User: What chemical problem does this site on the BppU N-terminal domain-containing protein pose for an antibody?

Reply: It mixes hydrophobic side chains and exposed strand backbone with polar, charged loops. A binder has to cover the greasy parts while giving any polar groups it buries a replacement for water.

User: Here is the target: MSNFVFKRGDTFNLNLQLVDMDDALQYPANDVRRAIDLTGYTFTSQVKTLDGTAVATLTCAVLNQSTQKGWLNVKSEASTAAWPLGLCQMDIKAVVSGTTQHTETLTFQVIDGVTA

Here is the starting Fv: VH: QVQLVESGGGVVRPGRSLRLSCAASGFTFSRFEMNWVRQAPGKGLEWVAYISFNGRYKYYRDSVKGRFTISRDDSKNTLYLQMNSLRTEDTAVYYCARGPQSFGDLLIRGLGMDVWGLGTTVTVSS VL: DIVMTQSPLSLSVTPGEPASISCRSSQSLQYGDAFPFLDWYLQKPGHSPQLLIYLASNRLSGVPDRFSGSGSGTEYTLKISRVEAEDVGVYYCMQDYQIPYTFGQGTKLEIK

In silico complex, binder last:
Amino acid sequence: MSNFVFKRGDTFNLNLQLVDMDDALQYPANDVRRAIDLTGYTFTSQVKTLDGTAVATLTCAVLNQSTQKGWLNVKSEASTAAWPLGLCQMDIKAVVSGTTQHTETLTFQVIDGVTA
Amino acid sequence: QVQLVESGGGVVRPGRSLRLSCAASGFTFSRFEMNWVRQAPGKGLEWVAYISFNGRYKYYRDSVKGRFTISRDDSKNTLYLQMNSLRTEDTAVYYCARGPQSFGDLLIRGLGMDVWGLGTTVTVSS
Amino acid sequence: DIVMTQSPLSLSVTPGEPASISCRSSQSLQYGDAFPFLDWYLQKPGHSPQLLIYLASNRLSGVPDRFSGSGSGTEYTLKISRVEAEDVGVYYCMQDYQIPYTFGQGTKLEIK
Repeated sequence: MSNFVFKRGDTFNLNLQLVDMDDALQYPANDVRRAIDLTGYTFTSQVKTLDGTAVATLTCAVLNQSTQKGWLNVKSEASTAAWPLGLCQMDIKAVVSGTTQHTETLTFQVIDGVTA
Repeated sequence: QVQLVESGGGVVRPGRSLRLSCAASGFTFSRFEMNWVRQAPGKGLEWVAYISFNGRYKYYRDSVKGRFTISRDDSKNTLYLQMNSLRTEDTAVYYCARGPQSFGDLLIRGLGMDVWGLGTTVTVSS
Repeated sequence: DIVMTQSPLSLSVTPGEPASISCRSSQSLQYGDAFPFLDWYLQKPGHSPQLLIYLASNRLSGVPDRFSGSGSGTEYTLKISRVEAEDVGVYYCMQDYQIPYTFGQGTKLEIK
């Protein structure tokens, strides 16, 4: 059983900061000054059922890189109320300078809430 | 299913050593920063140690520096805490906790410690 | 080291009533206008901690909407709009802004 649940109809919204782990920066590993200028990155994200059926395309927005450097917002602009019950999965794909990478796949269980 | 399982706790006398293990499953362990967090009986949570996804950065709370060593073996999906010169004040439940994920050489921050193990108990007494 | 101070240290709440927990840090947990690195955890009796809120105000998926977080700089608040029996446990704020990471003392929530 999944460790992670999502009540459909809730807002799906993530704020994330990307930081550079290059040793040459000479900051502590988790220092916010390692933040990366995300100019030139393309981010996409999808939610699918485990068998690959499309559920949602999430909007990925790079925040203002002069005031919120390295910050990315990933959200569902559409309502999540119609998401299928059961196991779903998502990741975030990034493309920069011809290089493509995906985050770890997150698996979660979509359930109904009690309050309408 | 994402899971962390600690082992290696026990009862030892002061000055002795223990090695804790944390077995990870259900995710790509080598992509994630990892932490040890402890909780003395009846007390609050206390961060103990951190290791970066690539193993290059290791940090410790001051009270364990020089005595504890955090390490990882990505081929075995296992996090370790070597605890030397144990003291009675090290008595606690020790949790491993998953931190930020890497993205190539980048690190994604913002989600705290999102997965915790069940804990393993270390008792240091005469 | 960043000192995290919670208040109150314990709460006794009638089911269905609100609860509010504050957390103060000895220095800012945010750089400029960026999001603050302040998290909230719940440890239910006999269980390991679980993440509820990250970046001060973001609910982890699966966390009920009766939980809300707010704050910036050095002052943060966790609110539960209607306390339920499953909310019993100890609540911790934690900063992961800089090493060493530090927790507040914990706030024990009980049903009366």

How should I read the outcomes?

Reply: Structures and binding outcomes alike are computational predictions, and none has been measured. Each mutant is built on the current lead and compared with it. Binder residues carry VH or VL, and all others are the target's. Numbering is sequential along each chain.

User: What does VL S61L do?

Reply: VL S61, in CDR-L2, touches F4 and hydrogen-bonds to the V5 backbone. The substitution is predicted to boost binding, and the mutant becomes the current lead. Leucine nestles against F6, F12 and F108, while VL N58 gains a hydrogen bond to N15. Covering that aromatic cluster probably outweighs the serine's lost bond.

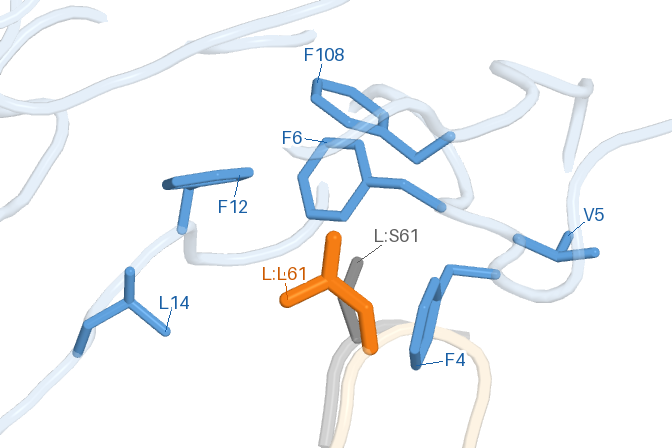
VL S61L near target F4, F6, F12 and F108, with the old side chain gray, the new one orange and target residues blue. The close-ups each come from a single predicted structure, whose polar contacts are dashed; the text follows the consensus of the predictions, so the two can differ.

User: And VL Y97I?

Reply: This CDR-L3 tyrosine rests on V32. The mutant scores about level with the current lead and is not kept. The V32 contact gives way to a hydrogen bond from the isoleucine's backbone to N30, so the ring seems dispensable.

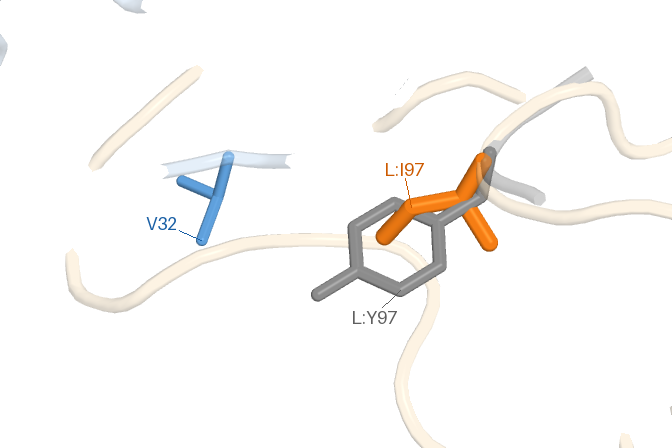
VL Y97I beside target V32.

User: What about VH D105R and I108W with VL Y97S and Q98T?

Reply: In CDR-H3, VH D105 pairs backbones with M21, and VH I108 touches L16 and L18. VL Y97 meets V32, and VL Q98 grazes N30. Predicted binding hardly changes, so the current lead stays. The arginine forms a salt bridge with D20, the tryptophan also reaches Q17, F43, L72 and T103, and the serine's backbone bonds to N30. A wider footprint need not mean a gain, though opposing effects could be hidden here.

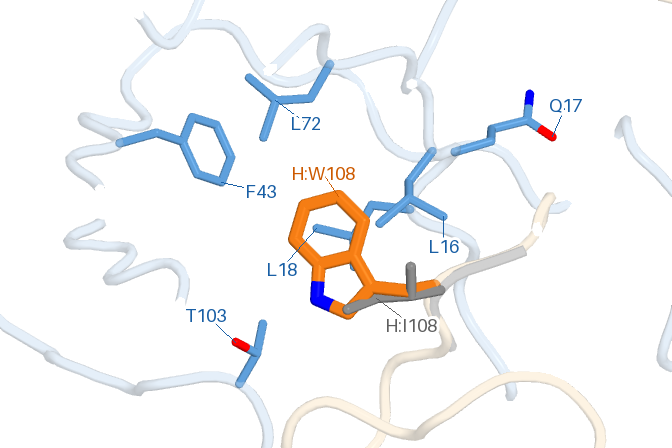
VH I108W among target L16, L18, F43, L72 and T103.

User: How does VH R31Y fare?

Reply: This CDR-H1 arginine forms a salt bridge with E104 and hydrogen-bonds to the H102 backbone. The mutant is expected to be a weaker binder. Tyrosine only brushes E104, and VH D105 loses its backbone bond to M21. Removing a positive charge beside the glutamate is a likely cause.

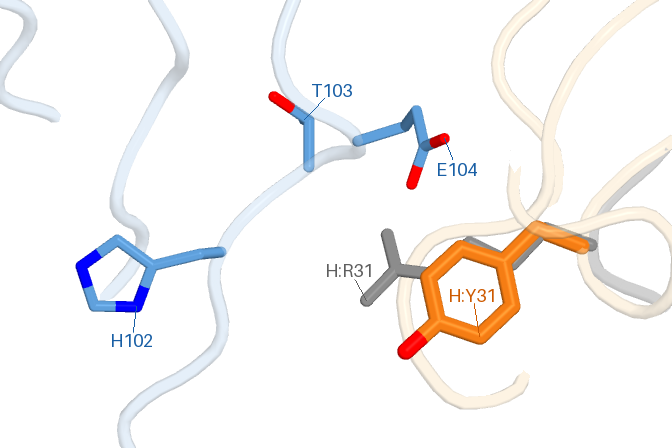
VH R31Y beside target H102, T103 and E104.

User: What happens with VH I108L?

Reply: The isoleucine lies against L16 and L18. This mutant comes out ahead in the prediction and becomes the current lead. Leucine contacts L18, the VH G104 backbone gains a hydrogen bond to target Q101, and VH L111 leaves L16. Moving the side-chain branch away from the backbone may help the loop settle, although the contacts offer no clear explanation.

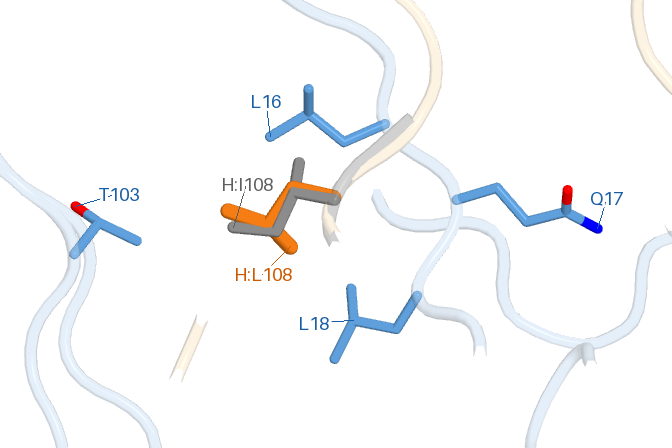
VH I108L near target L16, Q17, L18 and T103.

User: And VH F32P with VL Y31F, Y54H and Y97L?

Reply: VH F32 touches E104, VL Y31 and VL Y97 touch V32, and framework residue VL Y54 touches L14. The combination is predicted to diminish binding. The new phenylalanine keeps V32, but proline has no lasting contact, histidine merely skims N15, and leucine scarcely reaches V32. Lost aromatic packing or proline's backbone constraint could be responsible, but no single substitution can be blamed.

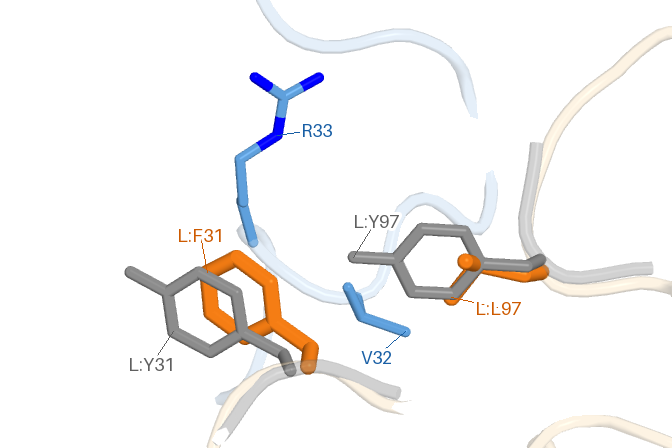
VL Y31F and Y97L near target V32 and R33.

User: What does VH Q101S change?

Reply: This CDR-H3 glutamine hydrogen-bonds to the E104 backbone. Serine is predicted to be tolerated, without a gain, and is not adopted. It makes no consistent contact, suggesting that the original bond is worth little more than bonding to water.

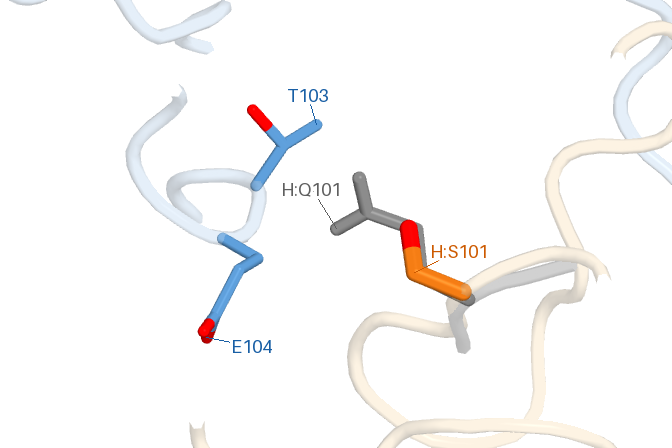
VH Q101S beside target T103 and E104.

User: How about VH F27L, R56W and F103N with VL L61V?

Reply: VH F27 grazes E104, VH R56 pairs with D23, and VH F103 lies against L18, A94 and target Q101 through T103. VL L61 covers the aromatic cluster. The mutant scores far below the current lead. Its placement is too uncertain to read contacts from. Disturbing two hydrophobic contacts and a salt bridge together may be too much.

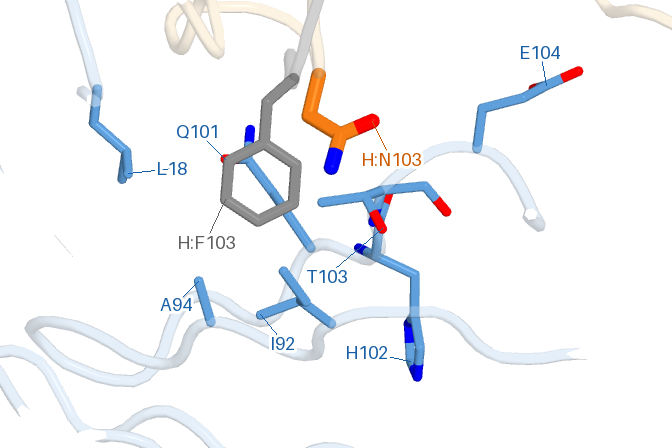
VH F103N with target L18, A94, Q101, H102 and T103.

User: And VL Y31D?

Reply: This CDR-L1 tyrosine leans on V32. The prediction is essentially a tie, so the current lead stands. Aspartate still touches V32, which suggests that this contact does not require a ring.

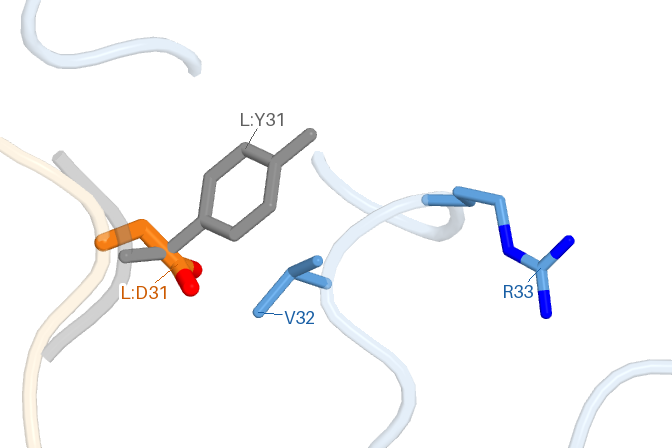
VL Y31D near target V32 and R33.

User: What about VH R31K?

Reply: The arginine engages E104 and the H102 backbone. The mutant scores about the same and is not carried forward. Lysine only brushes H102, T103 and E104. Since tyrosine also loses the direct bonds but fares worse, nearby positive charge may matter more than exact geometry.

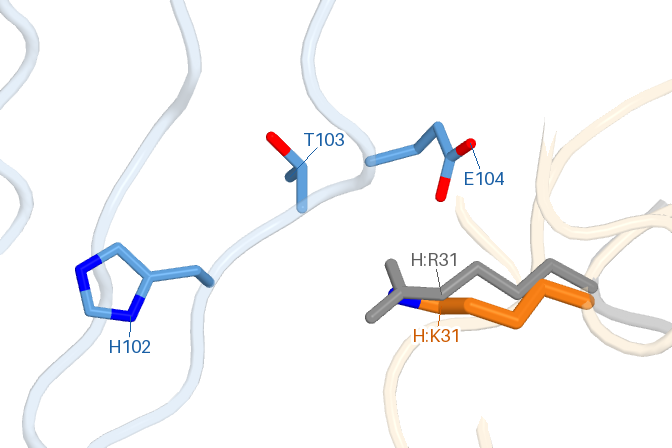
VH R31K beside target H102, T103 and E104.

User: What happens with VL L61S?

Reply: The leucine sits against F6, F12 and F108. Restoring serine is predicted to be severely damaging. Serine touches F4 and F6 but misses F12 and F108, supporting the idea that this patch rewards hydrophobic reach.

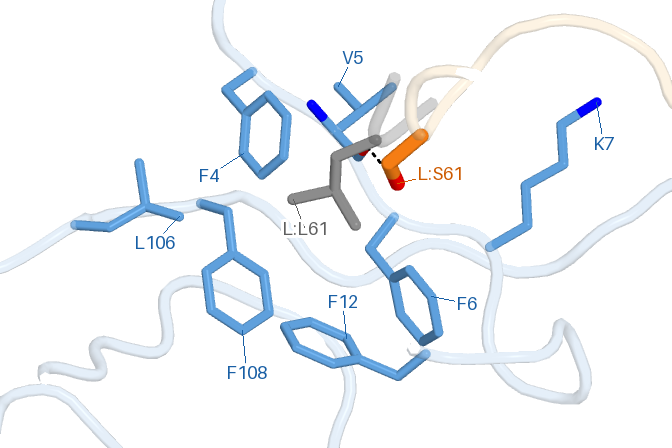
VL L61S among target F4, F6, F12 and F108.

User: How does VH R56G do?

Reply: This CDR-H2 arginine makes a salt bridge with D23. The mutant comes out roughly even in the prediction and is set aside. Glycine has no stable contact, and neighbouring VH Y57 trades its hydrogen bond to D23 for packing. The bridge may barely repay the cost of stripping water from its charges.

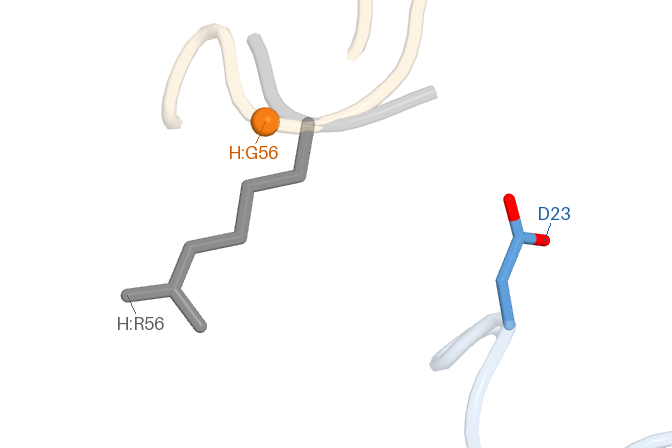
VH R56G beside target D23.

User: And VH Y57F with VL A34G, F35P and L61S?

Reply: VH Y57 touches M21 and A29 and hydrogen-bonds to D23 and R34. VL A34 meets W71, VL F35 meets N15, L63 and W71, and VL L61 covers the aromatic cluster. This is expected to be a much weaker binder. Phenylalanine lacks the tyrosine's hydrogen bonds, glycine makes only glancing contacts, proline retains just W71, and serine returns to F4 and V5. VL L61S alone causes a large predicted loss, so the others' roles are unclear.

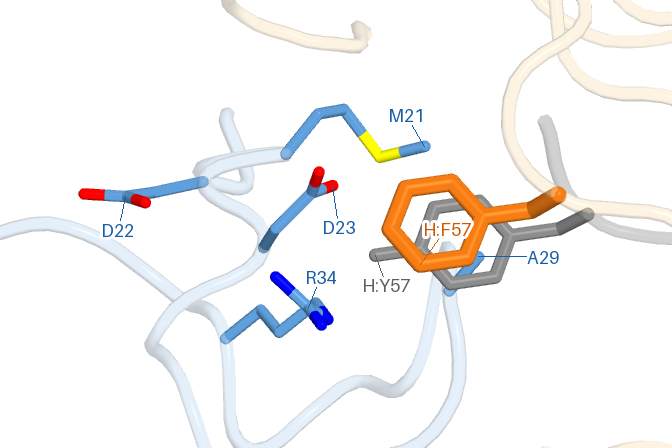
VH Y57F near target M21, D23, A29 and R34.

User: What about VH T28Q, F103L and G112D with VL A34D?

Reply: VH T28 hydrogen-bonds to E104 through both backbone and side chain. VH F103 spans L18, A94 and target Q101 through T103, VH G112 has no regular partner, and VL A34 touches W71. The set is predicted to be advantageous, making this the current lead. Glutamine keeps the backbone bond, leucine keeps target Q101 through T103, and VH D112 remains unengaged. VL D34 adds a hydrogen bond to W71 while still lying against it. That bond may help, but the credit belongs to the group.

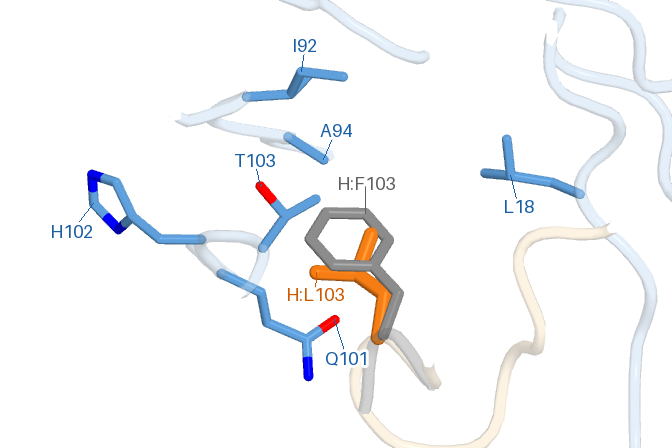
VH F103L with target L18, A94, Q101, H102 and T103.

User: What does VL F35P do alone?

Reply: This CDR-L1 phenylalanine now contacts N15 and W71. Predicted binding is about unchanged, and the current lead remains. Proline keeps W71 while VL N58 settles against N15, perhaps compensating for the missing aromatic ring.

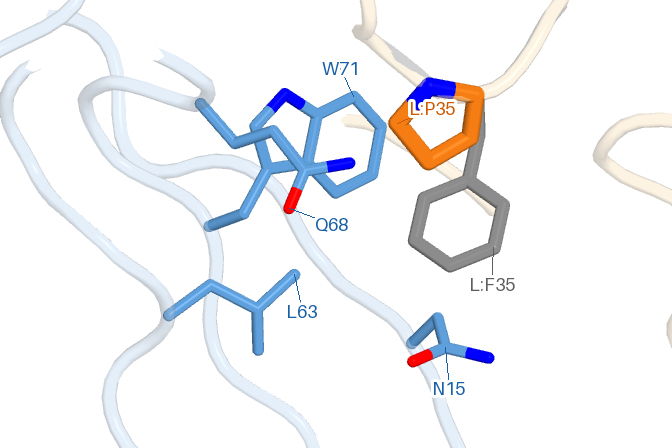
VL F35P near target N15, L63, Q68 and W71.

User: And VL D34L?

Reply: The aspartate rests on W71 and hydrogen-bonds to it. The mutant comes out far behind in the prediction. Leucine contacts Q68 instead, and VL D33 loses its backbone bond to Q68. Further off, VH Y50 leaves A29 and VH Y57 loses its bond to R34. A compact acceptor for the indole NH probably suits this spot, whereas a bulkier hydrophobe may shift the interface.

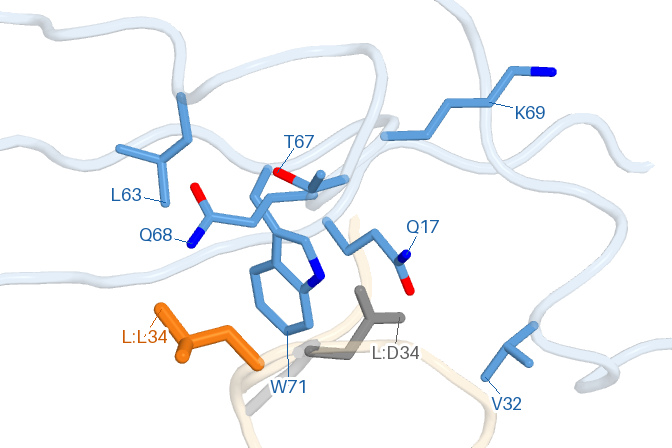
VL D34L near target T67, Q68, K69 and W71.

User: Which design is best overall?

Reply: It carries VH T28Q, F103L, I108L and G112D with VL A34D and S61L. It scores far above the start, and its interface is confidently predicted.

Its sequence is: VH: QVQLVESGGGVVRPGRSLRLSCAASGFQFSRFEMNWVRQAPGKGLEWVAYISFNGRYKYYRDSVKGRFTISRDDSKNTLYLQMNSLRTEDTAVYYCARGPQSLGDLLLRGLDMDVWGLGTTVTVSS VL: DIVMTQSPLSLSVTPGEPASISCRSSQSLQYGDDFPFLDWYLQKPGHSPQLLIYLASNRLLGVPDRFSGSGSGTEYTLKISRVEAEDVGVYYCMQDYQIPYTFGQGTKLEIK

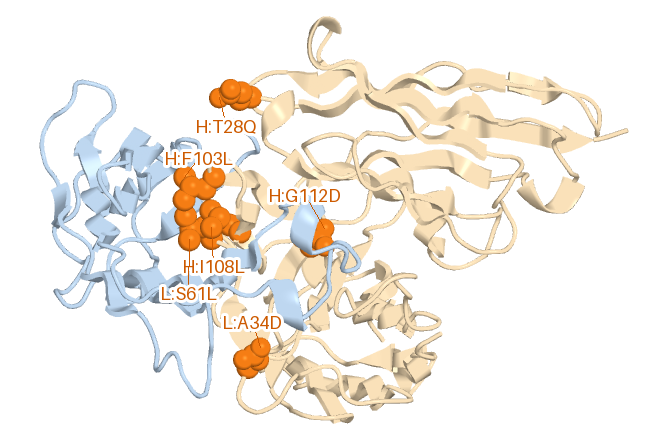
The final complex, with the target pale blue, the binder pale orange and side chains that differ from the start as orange spheres.

User: So what does this target want from a binder?

Reply: The predictions most clearly favor leucine at VL 61, covering F6, F12 and F108. They also favor leucine at VH 108 against L18, aspartate over leucine at VL 34 beside W71, and a positive side chain at VH 31 near E104. In the model, CDR-H3 carries the centre of the interface by pairing backbones with Q17, V19 and M21.

VH 56 and 101 and VL 31, 35 and 97 each tolerate the single substitution tried there. The predictions argue against serine at VL 61, a bulky hydrophobe at VL 34, and exchanging the charge at VH 31 for a neutral aromatic ring.